The target is the molybdopterin synthase subunit MoaD from an unclassified Nocardiopsis: MRVTVHLTSVLRVDAEGATHVPLEVEDGTELRGVLDALAARHPGLDRRIRDEQGALRRYVNVFVDQDECRSVGGLEAPVHDGSDVRLLPSVAGG

The starting binder is a nanobody: QVQLQESGGGLVQAGGSLRLSCAASERLFSKMAMGWFRQGPGKEREFAAAISASGYYTYYADSVKGRFTISRDNDKNTVYLQMNSLKPDDTAVYYCAAVYAGRFIDYRRESDYKYWGQGTQVTVSS

Predicted structure:
């Protein structure tokens, strides 16, 4: 299934300037799997998003479409074909 | 301000169906999670169903699972509760509730909802 990750300007530095990253992932993939696929393509980006234990950094908001991920399962939130995943780091966290 | 108005309540025979609607006066409706709560005679208000802002995540109380279906139409700023196989125990005032999607919201928890409708009566006769 296709999932598109959208990056704010502060994150684009670690993604070779990309504004969005289209990913192909297995059906039934959760948000963690999407971020793992993103990390495989842009390893430096992942350090901005997750800590050493693989948890989302406190100041990073991740939206799966209109839903903030923590209210729908966090890294275990299911994603679906055509999902838009938005990474919104706090400037203070940054 | 978010204003919510329920409709579709009424009297129905046991085994029947009703569809409740809740219209929201909110430009950012697509960013809100929506819930239905109900209060039966002499009972505390209890969770019935909820739907996330995207509509992809739904939650049901065990007492209604398989019989009730929550859905939303973001173009009409409306959430629906399809109630099938109604029982006398489903008799209650049904309240529509809303909260902006955000961190640490539990859609089953009444106290996490910020905006409430006036309620619509559903009565299921034997």
């Amino acid at each position: 299934m296709r999932v598109t990750v959208h990056l704010t300007s502060v994150l684009r530095v670690d993604a070779e300037g990309a504004t969005h990253v289209p990913l192909e992932v297995e059906d039934g993939t959760e948000l963690r799997g999407v971020l793992d696929a993103l990390a495989a393509r842009h390893p430096g980006l992942d350090r901005r998003i997750r800590d050493e234990q693989g948890a989302l950094r406190r100041y990073v908001n991740v939206f799966v479409d209109q839903d903030e991920c923590r209210s729908v399962g966090g890294l275990e939130a299911p994603v679906h074909d055509g999902s838009d995943v938005r990474l919104l780091p706090s400037v203070a966290g940054g | 301000q978010v204003q919510l108005q329920e409709s579709g309540g009424g009297l129905v025979q046991a085994g029947g169906s009703l569809r409740l609607s809740c219209a929201a006066s909110e430009r950012l409706f697509s960013k809100m999670a929506m819930g239905w709560f109900r209060q039966g005679p002499g009972k505390e208000r209890e969770f019935a169903a909820a739907i996330s802002a995207s509509g992809y995540y739904t939650y049901y109380a065990d007492s209604v699972k398989g019989r009730f279906t929550i859905s939303r139409d973001n173009d009409k700023n409306t959430v629906y509760l399809q109630m099938n196989s109604l029982k006398p125990d489903d008799t209650a005032v049904y309240y529509c509730a809303a909260v902006y999607a955000g961190r640490f919201i539990d859609y089953r928890r009444e106290s996490d909802y910020k905006y409430w409708g006036q309620g619509t009566q559903v009565t299921v006769s034997s």

Numbering runs sequentially along each chain, not by an antibody scheme, and residues belong to the binder unless called the target's. Every structure and outcome here is a computational prediction, with no assay behind it.

The site combines the target's loop from Asp65 to Glu68, its helical Arg70 to Val72, and nearby residues including Arg58, Asn61, Pro78 and His80. Initially, the nanobody's CDR2 loop meets the target's Asp67, Pro78 and His80, while CDR3 lies by the target's Arg70 and Ser71. Each design modifies the reference, the best design so far, and is compared with it.

## Design 1: positions 53 and 56

CDR2 takes glycine in place of Ala53 and serine in place of Tyr56. Ala53 packs against the target's Gln66 and makes a backbone hydrogen bond to its Asp67; Tyr56 rests on the target's His80.

Predicted binding is far weaker, and the starting design stays the reference. No reliable binding mode emerges. Glycine may loosen the loop and serine cannot replace a ring's surface, but either could be responsible.

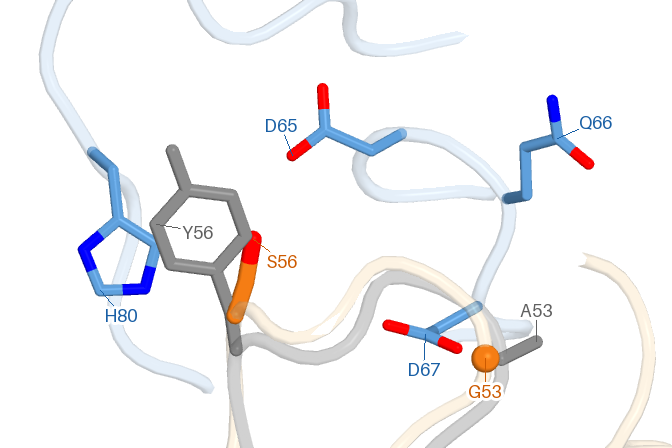
Serine for Tyr56 and glycine for Ala53 near the target's Gln66, Asp67 and His80, with old side chains gray, new ones orange and target residues blue. Throughout, dashed lines are the polar contacts of just the one model drawn; the description keeps to bonds found in a majority of the models.

## Design 2: positions 56 and 114

This design has phenylalanine in place of Tyr56, the ring on the target's His80, and aspartate in place of Lys114, a CDR3 residue without steady target contact.

It is a better predicted binder and becomes the reference. Phe56 still packs on the target's His80, so the hydroxyl seems dispensable, and Asp114 makes no steady contact. CDR3 shifts: Arg103 gives up the target's Arg58, Asn61 and Glu68 and gains a backbone hydrogen bond to its Ser71, while Phe104 gains packing on the target's Ser71 and Tyr107 on its Val72. Neither substitution can be credited alone.

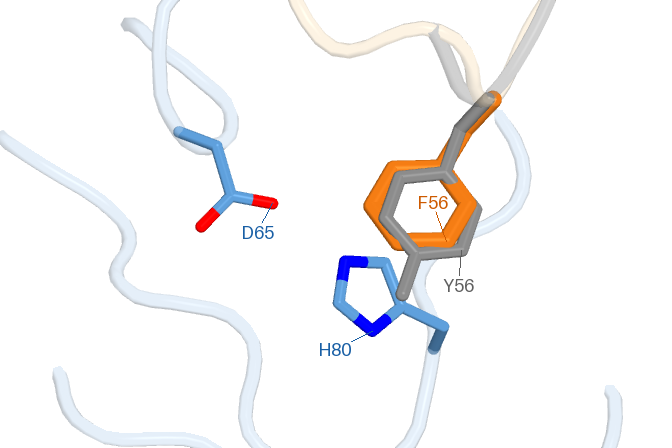
Phenylalanine for Tyr56, with the target's Asp65 and His80.

## Design 3: positions 31 and 104

Leucine goes in place of Lys31, which sits in CDR1 without steady contact, and arginine in place of Phe104, which packs on the target's Arg70 and Ser71.

Predicted binding is about the same, so the reference stands. Leu31 reaches the target's Gln66, while Arg104 retains only the packing on its Arg70. The gain and loss may cancel, or both may matter little.

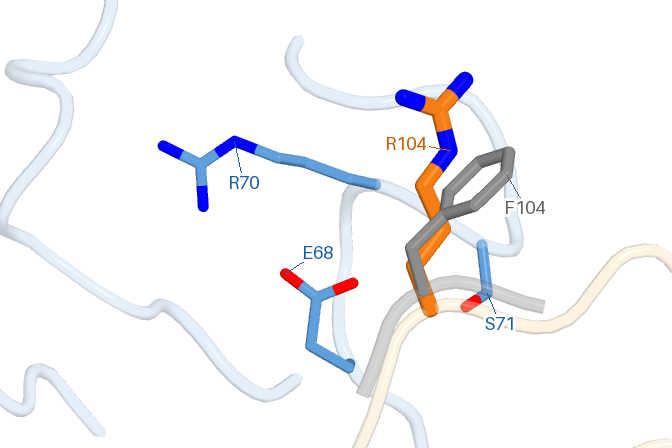
Arginine for Phe104, with the target's Glu68, Arg70 and Ser71.

## Design 4: positions 30 and 104

Arginine in place of Phe104, the ring against the target's Arg70 and Ser71, now comes with histidine in place of Ser30, which grazes the target's Gln66.

The predicted effect is neutral, and neither is kept. His30 is as peripheral as serine, and Arg104 again packs on the target's Arg70, suggesting that a long side chain can stand in for the ring.

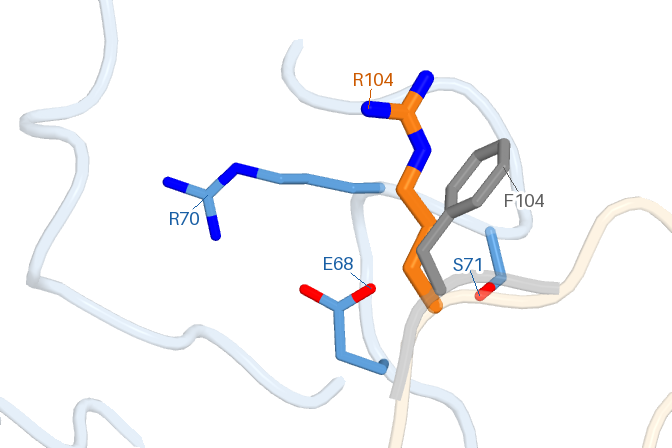
Arginine for Phe104 beside the target's Glu68, Arg70 and Ser71.

## Design 5: positions 104 and 107

CDR3 receives arginine in place of Phe104 and leucine in place of Tyr107. Both old rings touch the target's Ser71, with Phe104 also on its Arg70 and Tyr107 on its Val72.

Predicted binding hardly changes, and design 2 remains the reference. Arg104 lies against the target's Arg70, and Leu107 only brushes its Ser71. The lost aromatic packing appears to be worth little.

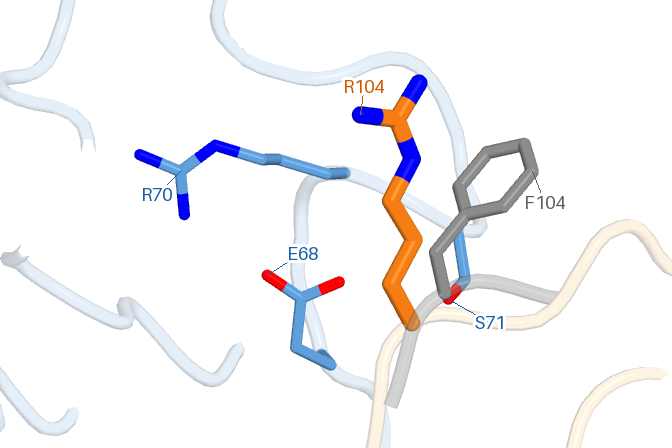
Arginine for Phe104, shown with the target's Glu68, Arg70 and Ser71.

## Design 6: positions 53 and 107

Here aspartate is in place of Ala53, whose backbone bonds to the target's Asp67, and phenylalanine in place of Tyr107, which packs on its Ser71 and Val72.

This is a far poorer predicted binder, with no dependable placement, and is dropped. Since position 107 has tolerated leucine, suspicion falls on Asp53, which would bring negative charge beside the target's Asp67.

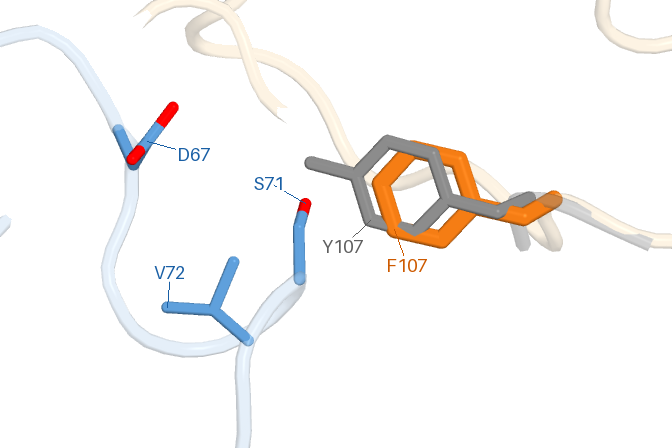
Phenylalanine for Tyr107, laid onto the earlier design's pose, with the target's Asp67, Ser71 and Val72.

## Design 7: positions 100 and 104

Aspartate in place of Tyr100, a CDR3 residue with no steady target contact, joins arginine in place of Phe104, which rests on the target's Arg70 and Ser71.

Predicted binding is stronger, making this the reference. Arg104 packs on the target's Arg70 despite their like charges, and Asp100 has no steady contact, so the contacts do not explain the gain. Arg104 gave no improvement with other partners, which hints at an indirect role for Asp100, perhaps in shaping the loop.

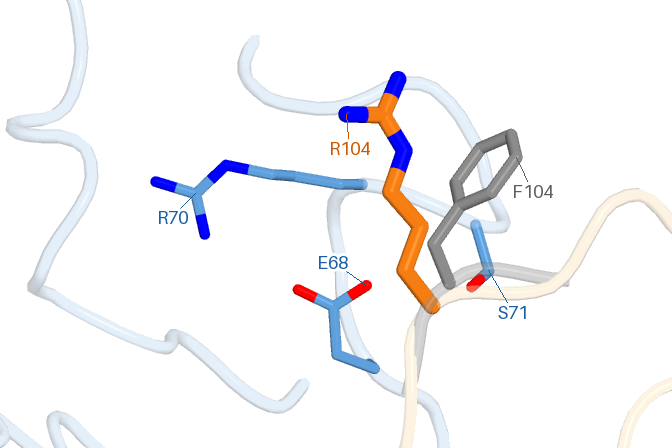
Arginine for Phe104 near the target's Glu68, Arg70 and Ser71.

## Design 8: position 107

The sole substitution is leucine in place of Tyr107, the ring on the target's Ser71 and Val72.

The predicted effect is large and positive, and this becomes the reference. Leu107 itself only skims the target's Ser71, and Tyr57 loses its packing on the target's Asp67. However, Arg104 now hydrogen-bonds to the target's Arg58 backbone and Asn61, and packs on its Glu68 with a salt bridge. Removing the ring plausibly lets CDR3 settle where arginine can reach these partners. Design 5 differs only in retaining Tyr100, so the benefit appears to depend on Asp100.

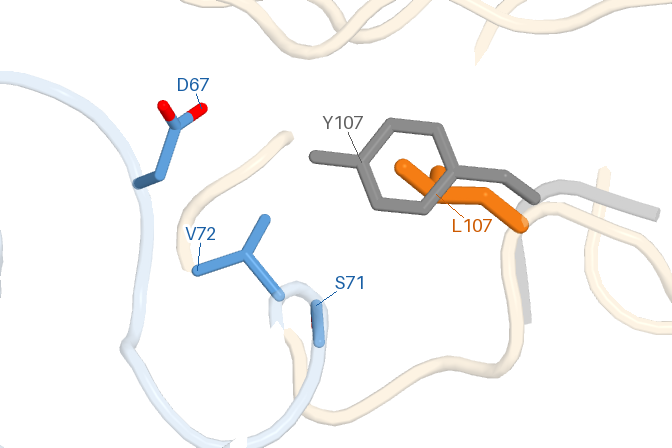
Leucine for Tyr107, with the target's Asp67, Ser71 and Val72.

## Design 9: positions 30 and 31

CDR1 takes histidine in place of Ser30, which grazes the target's Gln66, and leucine in place of Lys31, which has no steady contact.

Predicted binding is much weaker, and the pair is discarded. His30 stays marginal, Leu31 packs on the target's Gln66, and Tyr57 regains its Asp67 contact on the target, but Ala101 loses a backbone-to-backbone hydrogen bond with the target's Glu68. Each substitution was tolerated in an earlier setting; here, together, they may nudge CDR3 out of position.

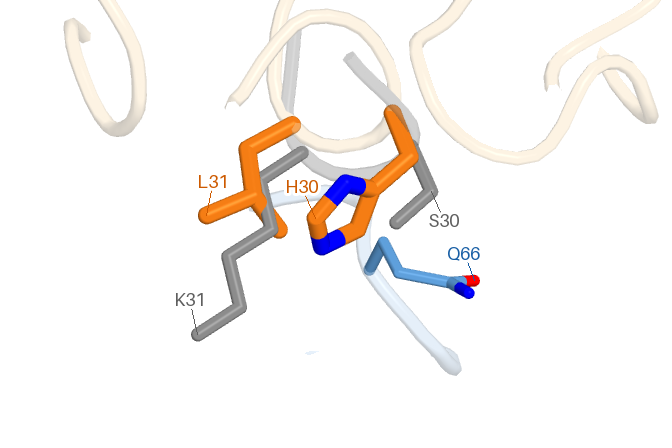
Histidine for Ser30 and leucine for Lys31, with the target's Gln66.

## Design 10: position 30

This design puts isoleucine in place of Ser30, at the fringe of the target's Gln66.

Predicted binding is essentially unchanged, and design 8 stays the reference. Ile30 makes the same glancing contact, probably too slight for its hydrophobic surface to help.

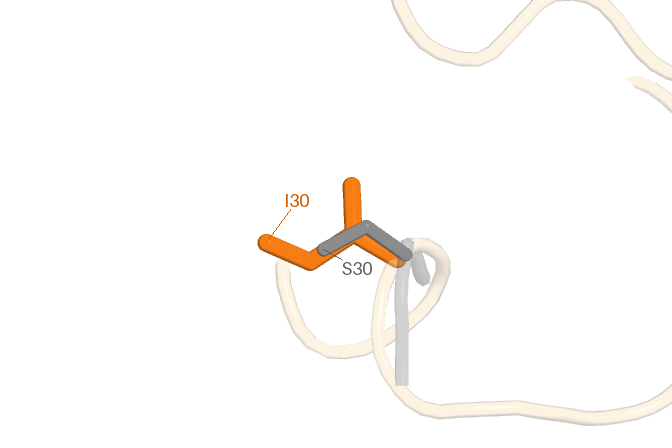
Isoleucine for Ser30, with no target residue close enough to draw.

## Design 11: positions 54 and 102

Asparagine goes in place of Ser54, which hydrogen-bonds to the target's Asp67 through backbone and side chain, and phenylalanine in place of Gly102, which lightly touches its Phe63 and Glu68.

The predicted effect is strongly negative, so the reference holds. No convincing complex forms. Asparagine may be too long to reproduce serine's bond, or a ring may not fit where glycine sat.

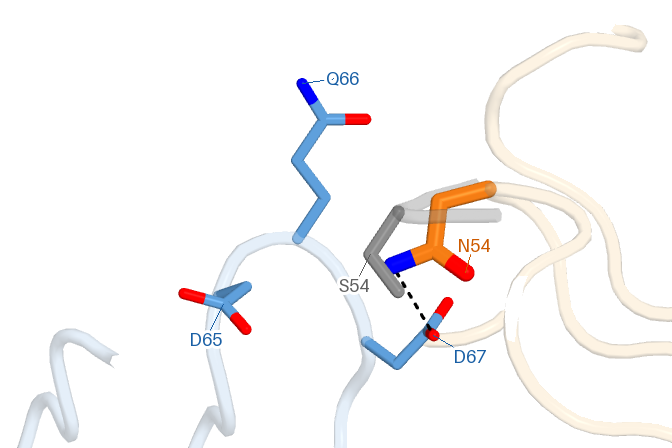
Asparagine for Ser54, with the target's Asp65, Gln66 and Asp67.

## Design 12: positions 101 and 103

CDR3 has tyrosine in place of Ala101 and leucine in place of Arg103. Both old residues bond through their backbones, Ala101 to the target's Glu68 and Arg103 to its Ser71.

The result is a much poorer predicted binder and is set aside. Both bonds vanish: Tyr101 grazes the target's Gln66 and Asp67, and Leu103 packs on its Glu68. Arg104 loses the target's Asn61 and Glu68, although Tyr57 recovers packing on its Asp67. Side chains can evidently disturb backbone bonds, probably by displacing the loop.

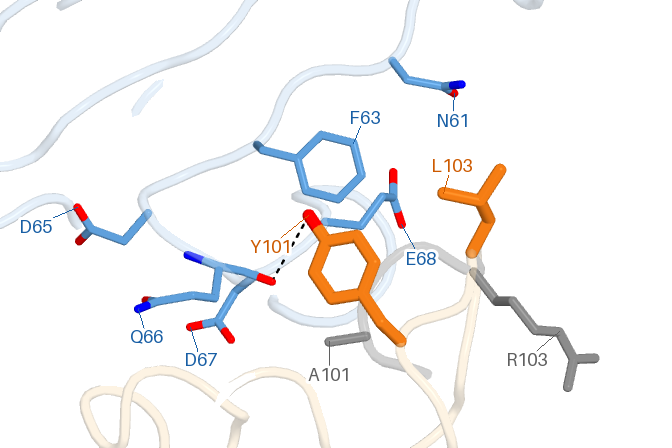
Tyrosine for Ala101 and leucine for Arg103, with target residues including Asn61, Gln66, Asp67 and Glu68.

## Design 13: positions 52 and 104

Phenylalanine is in place of Ser52, which hydrogen-bonds to the target's Asp67, and alanine in place of Arg104, which engages its Arg58, Asn61, Glu68 and Arg70.

Predicted binding is far weaker, leaving the reference unchanged. The binder finds no trustworthy position. Neither new side chain can hydrogen-bond, so both loops probably lose an anchor, in unknown proportions.

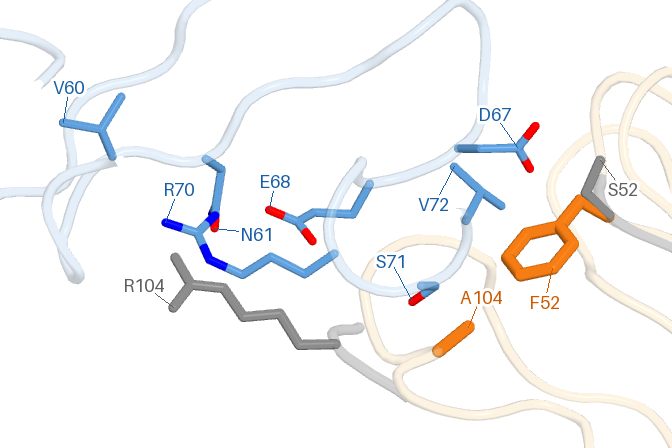
Alanine for Arg104 and phenylalanine for Ser52, laid onto the earlier design's pose, with target residues including Asn61, Asp67, Glu68 and Arg70.

## Design 14: positions 53 and 54

CDR2 carries serine in place of Ala53 and tyrosine in place of Ser54. Both old residues hydrogen-bond to the target's Asp67.

The predicted effect is sharply negative, and neither is retained. No binding mode is credible. Tyrosine's bulk seems the likelier problem in this close-fitting turn, although no design changes either position alone.

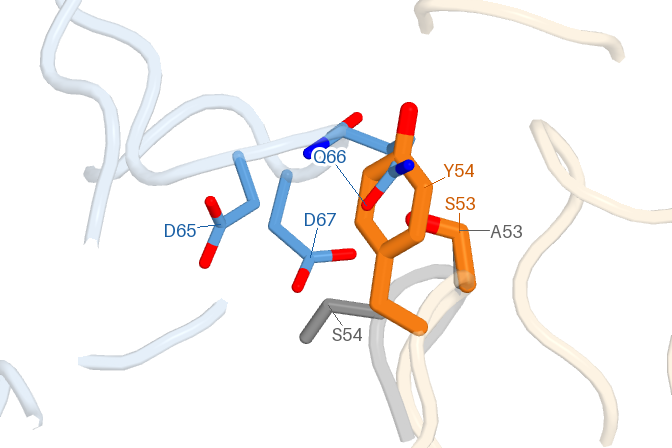
Tyrosine for Ser54 and serine for Ala53, laid onto the earlier design's pose, with the target's Asp65, Gln66 and Asp67.

## Design 15: positions 103 and 104

Glutamate goes in place of Arg103, whose backbone bonds to the target's Ser71, and leucine in place of Arg104, the salt-bridge partner of its Glu68.

This is a far poorer predicted binder and is not kept. Neither new residue holds steady contact. Ala101 and Ile105 lose their backbone bonds to the target's Glu68 and Ser71, respectively, while Tyr57 regains packing on its Asp67. Making the loop more negative beside an acidic patch plausibly drives it away.

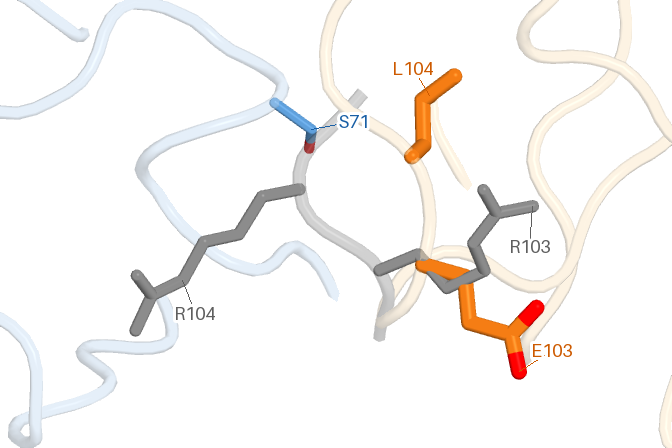
Leucine for Arg104 and glutamate for Arg103, with the old binder laid onto the new pose near the target's Ser71.

## Design 16: position 57

The only substitution is phenylalanine in place of Tyr57, which packs on the target's Val72 and Pro78 and hydrogen-bonds to that proline's backbone.

Predicted binding is much weaker, and tyrosine stays. No well-defined complex remains. Only a hydroxyl has been removed, so its hydrogen bond probably fixes CDR2 in position, in contrast to the hydroxyl at 56.

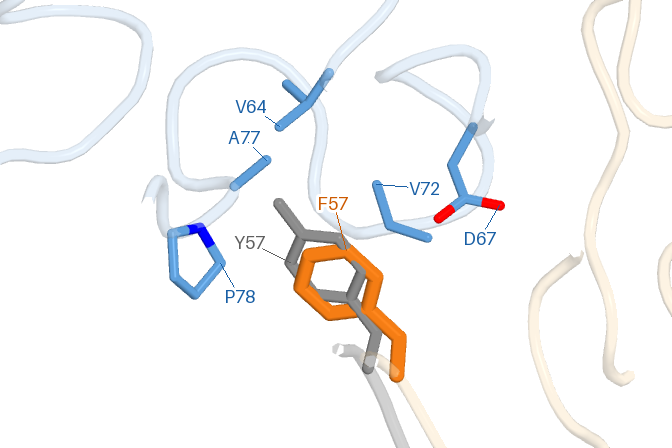
Phenylalanine for Tyr57, with target residues including Asp67, Val72 and Pro78.

## Design 17: positions 56 and 104

Arginine is in place of Phe56, the ring on the target's His80, and glycine in place of Arg104, which reaches its Arg58, Asn61, Glu68 and Arg70.

The predicted effect is heavily negative, and the reference stands. The binder cannot be placed with confidence. Glycine removes the arginine's polar network and adds flexibility, though losing the ring at 56 may contribute too.

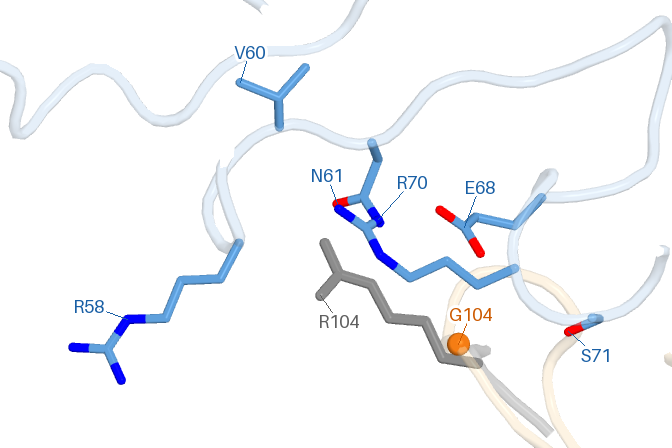
Glycine for Arg104, with target residues including Arg58, Asn61, Glu68 and Arg70.

## What the target asks of a binder

Design 8 is the best overall, a far better predicted binder than the start, with a confidently modelled interface. It carries Phe56, Asp100, Arg104, Leu107 and Asp114: QVQLQESGGGLVQAGGSLRLSCAASERLFSKMAMGWFRQGPGKEREFAAAISASGFYTYYADSVKGRFTISRDNDKNTVYLQMNSLKPDDTAVYYCAAVDAGRRIDLRRESDYDYWGQGTQVTVSS

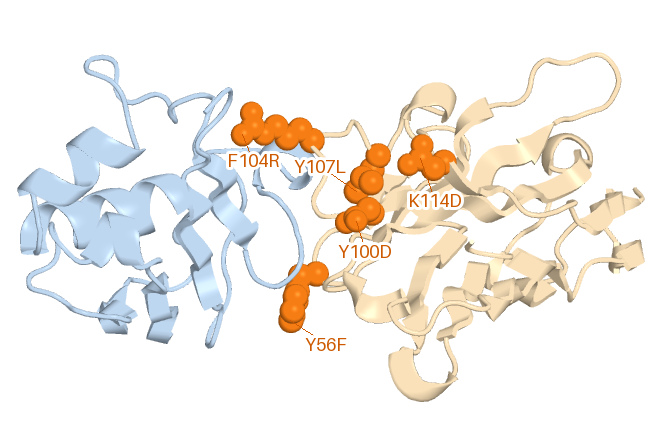
The whole final complex, with the target pale blue, the binder pale orange and side chains that differ from the start as orange spheres.

In CDR2, the predictions favor small residues, Ser52, Ala53 and Ser54, hydrogen-bonding to the target's Asp67. They favor an aromatic ring at 56 against the target's His80, and specifically tyrosine at 57, whose hydroxyl reaches the target's Pro78 backbone.

In CDR3, they favor arginine at 104, bonding to the target's Arg58 backbone, Asn61 and Glu68, supported by aspartate at 100 and leucine rather than tyrosine at 107. The loop should keep its backbone bonds from Ala101 to the target's Glu68 and from Arg103 and Ile105 to its Ser71.

The predictions argue against removing the Tyr57 hydroxyl. Less certainly, because these substitutions came in pairs, they disfavor bulk at 52, 54, 101 and 102, acidic residues at 53 and 103, replacing Arg104 once its network has formed, and adding CDR1 packing at the expense of CDR3's backbone bonds.